Interface mutations in a nanobody designed against a carph-isopro domain-containing protein

The target was a carph-isopro domain-containing protein from Sphingomonas profundi, represented by the sequence: MASGLPLFTRFGGIRPMAKTLGEASSNVQDWKRRRRIPTSKQPKVLEIGNRIGLNLTAEDVMFPFPEDRPADHARKPHPDFGDMEPAR

The starting nanobody, numbered sequentially like the target, was: QVQLQESGGGLVQAGGSLRLSCAASGTTIKDNIVGWYRQAPGKEREFVATIISDRYTNYADSVKGRFTISRDNAKNTVYLQMNSLKPEDTAVYYCAVFEQGSGPGGPLKDYWGQGTQVTVSS

Co-folded model of the target and the binder:
């Protein structure tokens, strides 16, 4: 399951997601293409997804494709400070 | 009027199996999201499994690999096959149906059964 899967897959694909949310399928297709749920729709997606057992966080809805999430630890040391030799 | 009736609960030893059934009337299982939830004494009701569409199901991590949700649209009935049962699976199990409300953007309406007790002895 499922936490590494795109949100659209967790809802069962475009058509089932659209039906579940009361949205036109073309709208949900557009969301997938843009890789984003419109801000105005995010509360409904979160509420309905959790009602049907998807256990979504706000982050899951903000980033429907998990690979798009900001990396919590991705900030590298600046290369400019790499001349400070770590051999201390 | 939507009515959901669970059956198949009972007492079973750890490692055993049970199959729960939920017969629906006043709504169609085929057209709606259906699922199983459970509530142990002193705890909040928790998600167990749902069928989102004909081909897509979701399971709680705690039951994945052991429980299988299915449905028989001709009988308007949803099932939960529970294998390798553990004492922590002891709970009242509820069937749920989630219907799309009228019109686009309408609220999702949920209906619940009365529950069936599952008790897993060690």
């Amino acid at each position: 399951m499922a936490s590494g899967l795109p949100l659209f897959t967790r809802f069962g694909g475009i058509r089932p997601m659209a039906k579940t949310l009361g949205e036109a399928s073309s709208n949900v297709q557009d969301w997938k293409r843009r890789r984003r749920i419109p801000t105005s729709k995010q509360p409904k997606v979160l509420e309905i997804g959790n009602r049907i057992g998807l256990n979504l966080t706000a982050e899951d809805v903000m980033f429907p494709f998990p690979e798009d999430r900001p990396a919590d630890h991705a900030r590298k040391p600046h290369p400019d400070f790499g001349d400070m030799e770590p051999a201390r | 009027q939507v009515q959901l009736q669970e059956s198949g609960g009972g007492l079973v030893q750890a490692g055993g199996s049970l199959r729960l059934s939920c017969a629906a009337s006043g709504t169609t299982i085929k057209d709606n999201i259906v699922g199983w939830y459970r509530q142990a004494p002193g705890k909040e009701r928790e998600f167990v499994a749902t069928i989102i569409s004909d081909r897509y199901t979701n399971y709680a991590d705690s039951v994945k690999g052991r429980f299988t949700i299915s449905r028989d649209n001709a009988k308007n009935t949803v099932y939960l096959q529970m294998n390798s049962l553990k004492p922590e699976d002891t709970a009242v199990y509820y069937c749920a149906v989630f219907e799309q409300g009228s019109g686009p953007g309408g609220p999702l309406k949920d209906y619940w059964g009365q529950g069936t007790q599952v008790t897993v002895s060690s």

Every structure and binding outcome described here was predicted by computation rather than measured.

I33E+L108A yielded a binder predicted to grip the target far less firmly than the starting design. Binder Ile33 had rested against target Thr20 and Ile52, and the backbone of binder Leu108 had hydrogen-bonded to target Arg51. The variant could not be placed reliably, perhaps because it brought a charge to a largely nonpolar patch while also removing hydrophobic bulk.

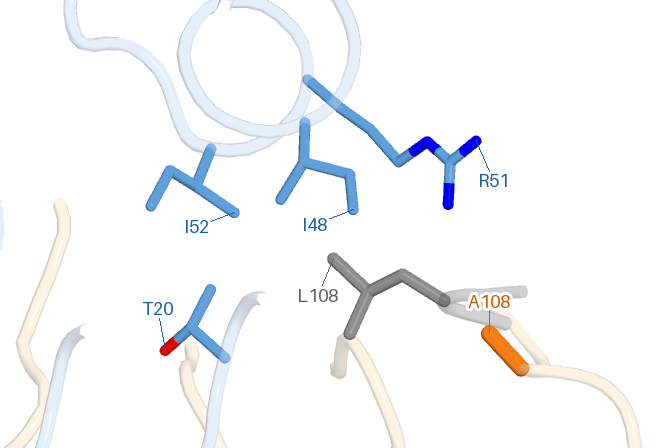
L108A overlaid on the earlier design's pose, with the old side chain in gray, the new one in orange and target Thr20, Ile48, Arg51 and Ile52 in blue. Each close-up shows one of several predicted models, with close polar atoms joined by dashes; the text counts only contacts that most of the models share.

When I52L+S53I was assessed, the modelled binder underperformed the starting design, which remained the parent sequence. Binder Ile52 had contacted target Phe11 and Ile52, while binder Ser53 lay against target Pro16. Both replacements were chemically plausible for these nonpolar partners, and without a dependable complex the cause remained unclear.

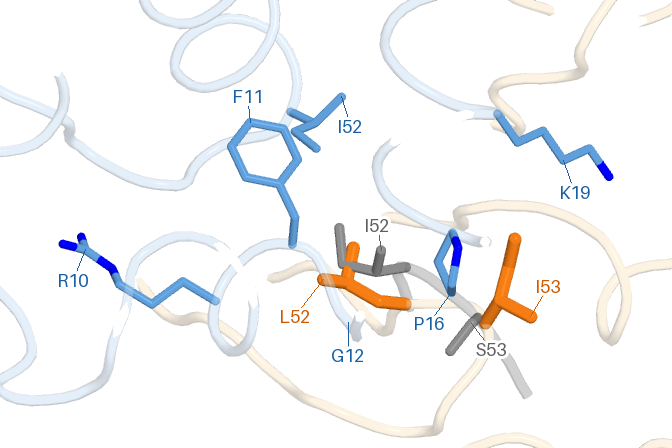
I52L+S53I beside target Phe11, Pro16, Lys19 and Ile52.

The I33V+T50N+S53I mutations boosted predicted affinity, and this variant became the parent sequence. Binder Val33 kept the contact with target Ile52 but not Thr20, and binder Asn50 preserved the hydrogen bond to the target Ile52 backbone. Binder Ile53 reached target Lys19 as well as Pro16, while binder Asp54, Tyr56 and Gln100 gained contacts with target Pro16, Thr9 and Gly22, respectively. Better coverage of the proline ring and the lysine's hydrocarbon stem may have helped, although no single mutation could be credited.

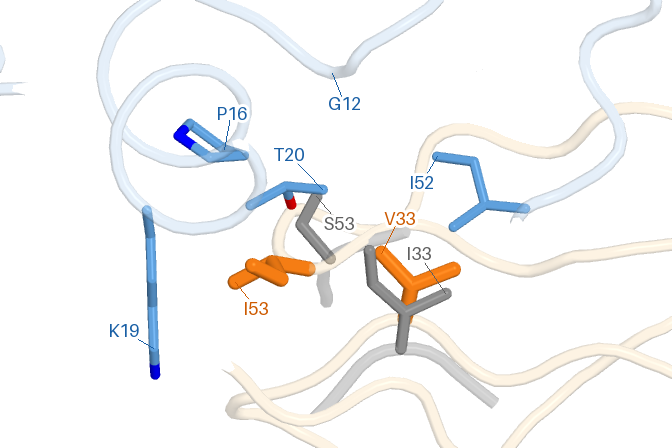
S53I and I33V with target Pro16, Lys19, Thr20 and Ile52.

D31E+N50L+D110Q gave a binder expected to hold the target much less firmly than the parent sequence did. Binder Asp31 had made a backbone hydrogen bond to target Lys19, and binder Asp110 a salt bridge with target Arg51. No credible complex emerged, possibly because glutamine lacked the charge for that bridge and leucine could not replace the side-chain hydrogen bond of binder Asn50.

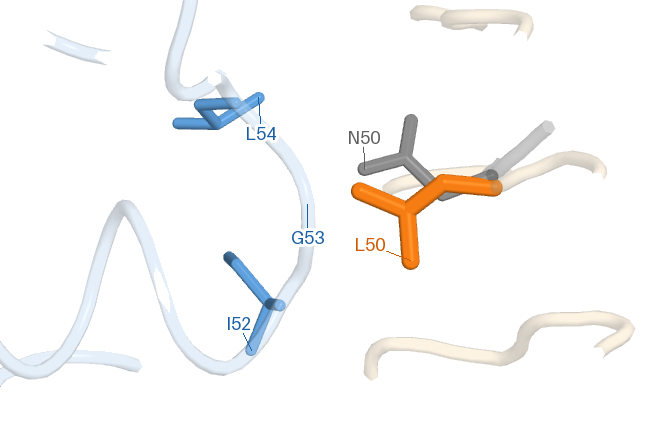
N50L next to target Ile52, Gly53 and Leu54.

With N50Y+F98V, the binder fell far short of the parent sequence in the predictions. Binder Phe98 had covered target Arg51 and Ile52, near the backbone bonded by binder Asn50. The variant had no well-defined binding mode; tyrosine may have been too long to make that bond, and valine too small to replace the ring.

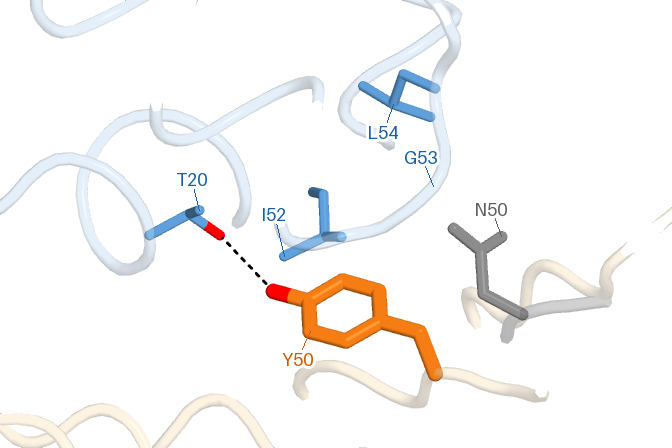
N50Y among target Thr20, Ile52, Gly53 and Leu54.

The D54N+F98M mutations severely compromised computed affinity. Binder Asp54 had touched target Pro16, and binder Phe98 had offered a flat face to target Arg51 and Ile52. The new contacts could not be established, but a flexible methionine was plausibly a poor substitute for a rigid aromatic ring.

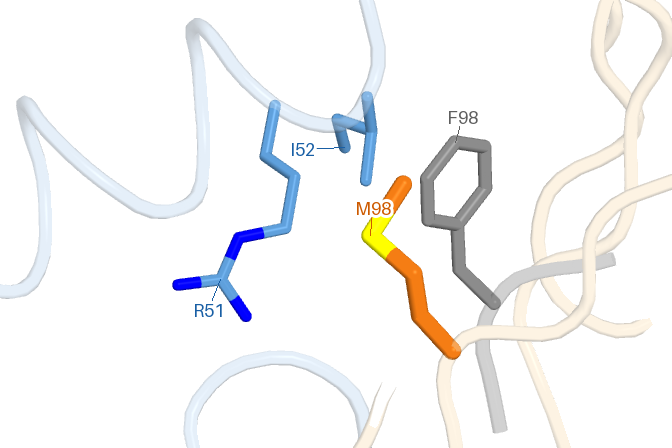
F98M alongside target Arg51 and Ile52.

N50T+Q100R produced a far weaker predicted grip than that of the parent sequence. Binder Thr50 kept the hydrogen bond to the target Ile52 backbone and also packed against that residue. Where binder Gln100 had touched target Gly22, arginine contacted Leu21 too and bonded to the backbones of target Thr20 and Leu21. These apparently favorable contacts did not explain the loss.

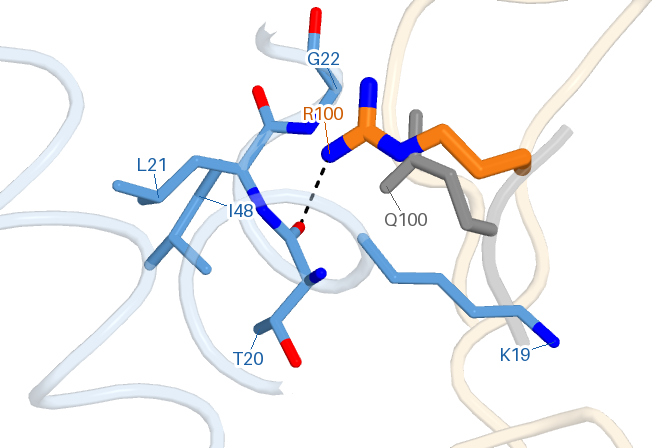
Q100R near target Thr20, Leu21 and Gly22.

On assessment of I52L+Y56Q, the modelled binder outperformed the parent sequence and replaced it. Binder Leu52 retained the contact with target Phe11. Binder Tyr56 had lain across target Thr9, Arg10 and Gly12, whereas glutamine hydrogen-bonded to the Thr9 backbone. That bond may have helped offset the lost contacts of binder Asp54, Asn58 and Asp110 with target Pro16, Leu54 and Arg51, respectively. Binder Leu52 and Ile53 had fared poorly together earlier, so their value evidently depended on the surrounding sequence.

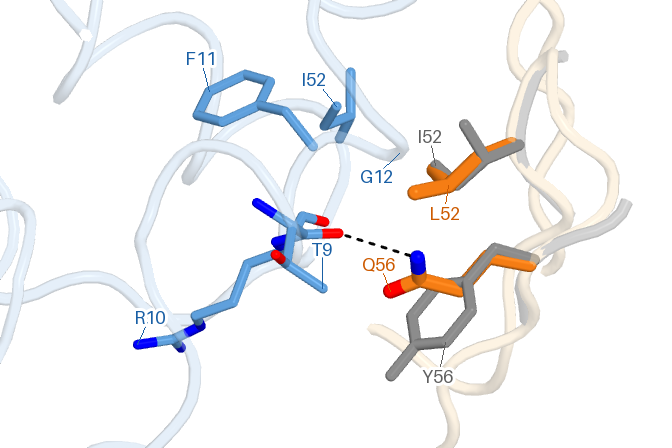
I52L+Y56Q with target Thr9, Arg10, Phe11 and Gly12, the old binder overlaid on the new pose.

The I53D+L108W mutations sharply reduced predicted affinity. Binder Ile53 had covered target Pro16 and Lys19, and binder Leu108 had sat against target Ile48 and Arg51, bonding to the latter through its own backbone. No reliable arrangement was found. Aspartate may have sacrificed nonpolar packing despite the nearby lysine, and tryptophan may have been too bulky.

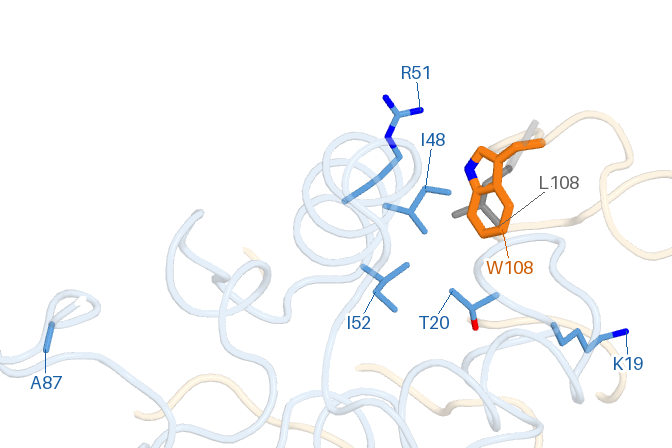
L108W amid target Thr20, Ile48, Arg51 and Ile52.

N50T+G105H yielded a binder computed to grip less firmly than the parent sequence. Binder Thr50 again bonded to and packed against target Ile52. Binder Gly105 had only grazed target Gly22, and histidine found no stable partner, while binder Leu108 lost both its packing and its hydrogen bond with target Arg51. Both returns to threonine had now accompanied a decline, suggesting a preference for asparagine without isolating it.

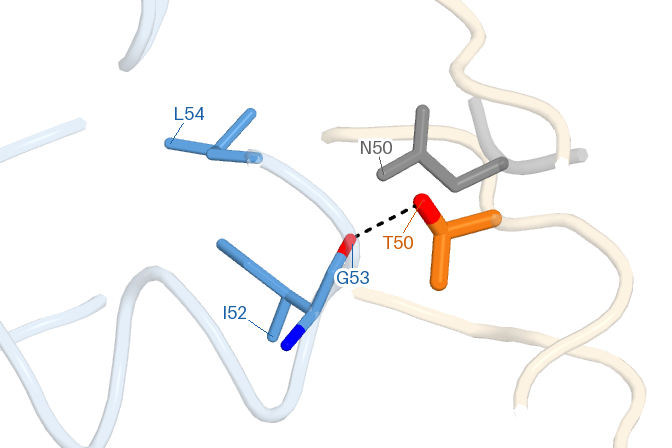
N50T beside target Ile52, Gly53 and Leu54.

Modelling of D31Q+F98Y+G105T showed a binder that greatly underperformed the parent sequence. Binder residue 31 lost its backbone hydrogen bond to target Lys19 and now only brushed it, while binder Thr105 stayed as marginal to target Gly22 as glycine had been. Binder Tyr98 kept the ring contacts and added a bond to the backbone of target Arg51, which also regained its salt bridge with binder Asp110. The loosened lysine contact or the cost of burying a hydroxyl may have outweighed these gains.

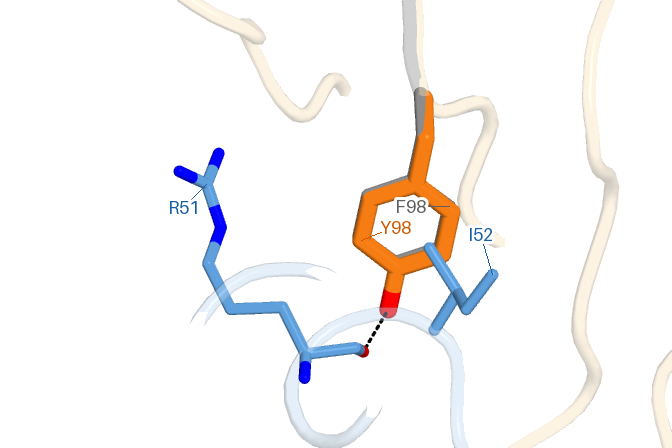
F98Y with target Arg51 and Ile52.

The V33D+N50D+L52M mutations greatly compromised expected affinity. Binder Val33 and Asn50 had engaged target Ile52, and binder Leu52 had met target Phe11. The variant's placement was uncertain, but carboxylates would probably be costly to bury beside isoleucine, and a charged aspartate cannot donate a hydrogen bond as asparagine can.

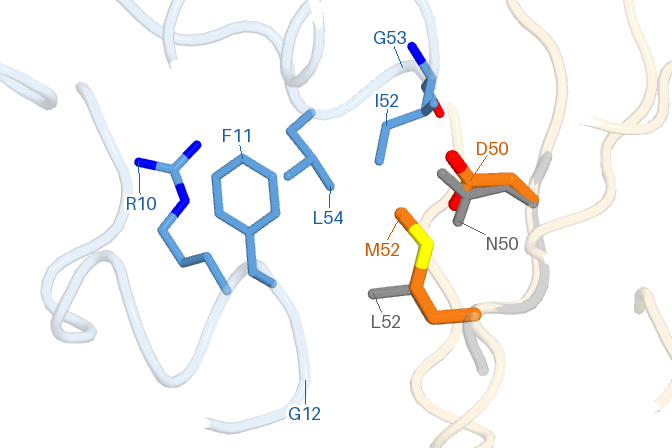
L52M and N50D overlaid on the earlier design's pose, near target Phe11, Ile52 and Gly53.

I53V+F98Y+L108F gave a much looser predicted hold than the parent sequence had. Binder Val53 kept target Pro16 but lost Lys19, binder Tyr98 again bonded to the target Arg51 backbone, and binder Phe108 added target Ile52 to the contacts leucine had made. Binder Asp31 traded its backbone bond to target Lys19 for a salt bridge, and binder Asp54 and Gln100 picked up target Pro16 and Leu21. The contacts offered little explanation, although tyrosine at position 98 had now featured in two large losses.

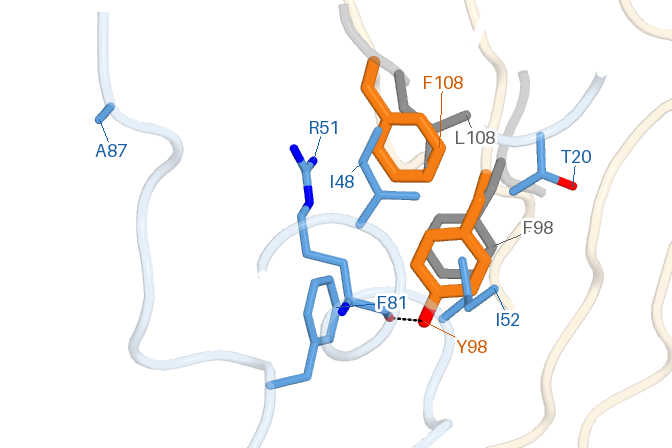
L108F and F98Y near target Ile48, Arg51 and Ile52.

When V33N+L108F was evaluated, the binder was predicted to perform like the parent sequence, which was retained. Binder Asn33 still contacted target Ile52 and added a hydrogen bond to target Thr20, and binder Gln100 gained target Leu21. Binder Phe108 packed against target Ile48 and Arg51 without the former backbone bond, and binder Leu52 lost target Phe11. The gains and losses may have cancelled.

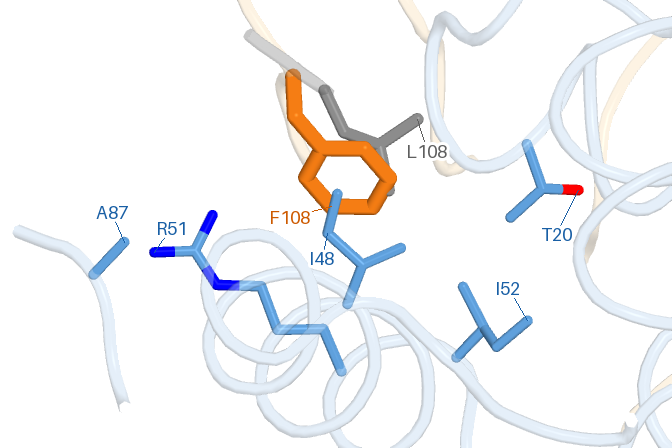
L108F beside target Thr20, Ile48, Arg51 and Ile52.

The D54G+L108F mutations raised predicted affinity and were carried forward. Binder Gly54 gave up aspartate's contact with target Gly12, while binder Phe108 spanned target Ile48, Arg51 and Ile52 with the backbone bond to Arg51 intact. Binder Ile53 gained target Thr20, binder Gln56 bonded to the target Arg10 backbone, and binder Asp31 exchanged its backbone bond to target Lys19 for a salt bridge. Since earlier variants bearing L108F had not improved, glycine's flexibility may have let the binder settle so as to benefit from the larger ring.

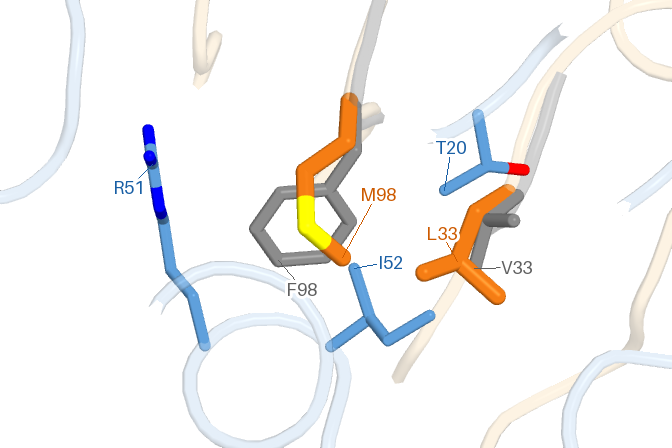
F98M and V33L overlaid on the earlier design's pose, beside target Thr20, Arg51 and Ile52.

The V33L+I53K+F98M mutations, tested just before D54G+L108F and on the same parent sequence, severely lowered predicted affinity and were not kept. Binder Val33 and Phe98 had shared target Ile52, and binder Ile53 had covered target Pro16 and Lys19. No trustworthy complex resulted; loss of the ring and repulsion between binder Lys53 and target Lys19 were both possible causes.

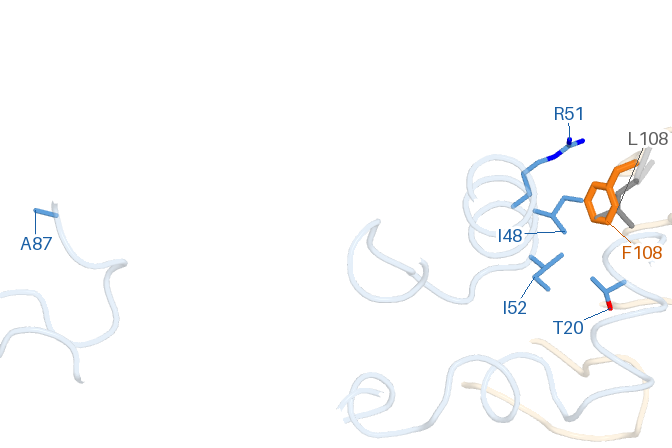
L108F, from the D54G+L108F variant, with target Ile48, Arg51 and Ile52.

L52D+F108W, assessed against the new parent sequence carrying D54G+L108F, underperformed it by a wide margin in the predictions. Binder Leu52 had packed against target Phe11, and binder Phe108 against target Ile48, Arg51 and Ile52. The variant could not be positioned with confidence, consistent with an unfavorable charge beside phenylalanine, an oversized tryptophan, or both.

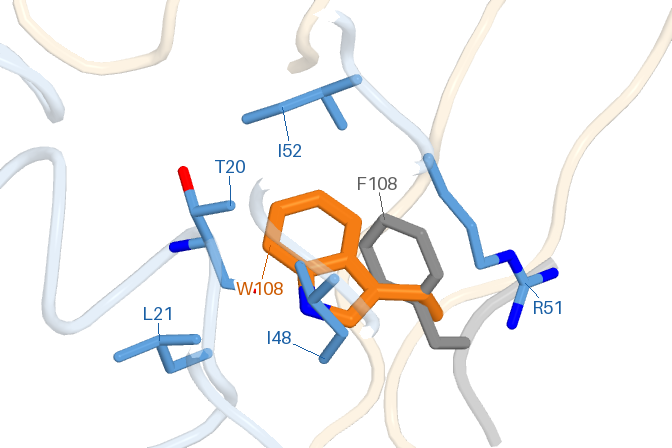
F108W overlaid on the earlier design's pose, among target Leu21, Ile48, Arg51 and Ile52.

The D31F+G54N mutations left computed affinity about unchanged and were not adopted. Binder Phe31 replaced the salt bridge to target Lys19 with packing, and binder Asn54, unlike glycine, contacted target Gly12 and bonded to its backbone. These gains may have been offset as binder Ile53 lost target Thr20, binder Gln56 lost target Gly12, and binder Phe108 lost its backbone bond to target Arg51.

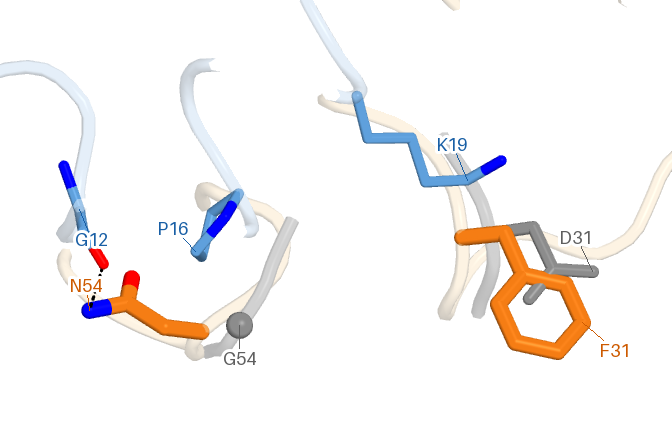
D31F+G54N near target Gly12, Pro16 and Lys19.

The best design overall carried I33V+T50N+I52L+S53I+D54G+Y56Q+L108F. It had a confidently modelled interface and was predicted to bind far better than the starting design. Its sequence was: QVQLQESGGGLVQAGGSLRLSCAASGTTIKDNVVGWYRQAPGKEREFVANILIGRQTNYADSVKGRFTISRDNAKNTVYLQMNSLKPEDTAVYYCAVFEQGSGPGGPFKDYWGQGTQVTVSS

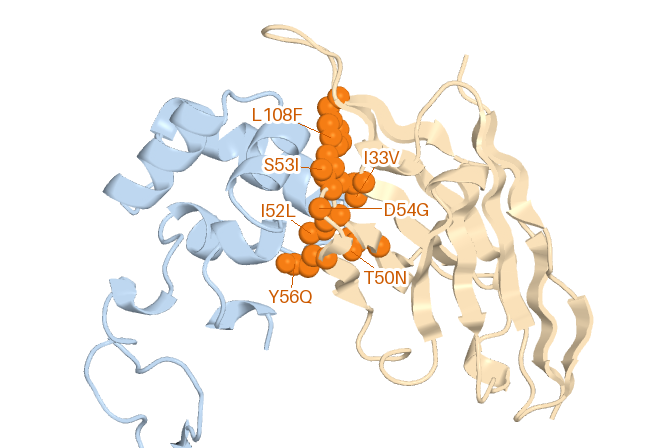
The whole final complex, with the target in pale blue, the binder in pale orange and the side chains that differ from the start as orange spheres.

Taken together, the predictions favored a binder that covered target Ile48, Arg51 and Ile52 with well-fitted nonpolar side chains: phenylalanine at binder positions 98 and 108, and a compact uncharged residue such as valine at 33. They also favored aliphatic residues at binder positions 52 and 53, the first against target Phe11 and the second against target Pro16, Lys19 and Thr20. Around this packing, binder Tyr37, Asn50 and Gln56 supplied neutral hydrogen-bonding groups for the target backbone, and binder Asp31 and Asp110 paired with target Lys19 and Arg51, although binder positions 31 and 54 tolerated some variety. Because mutations were always tested in combination, the cautions remain inferences. The predictions disfavored acidic residues at binder positions 33, 50 and 52, either charge at 53, bulky residues at 50, alanine or tryptophan at 108, and every replacement tried for Phe98.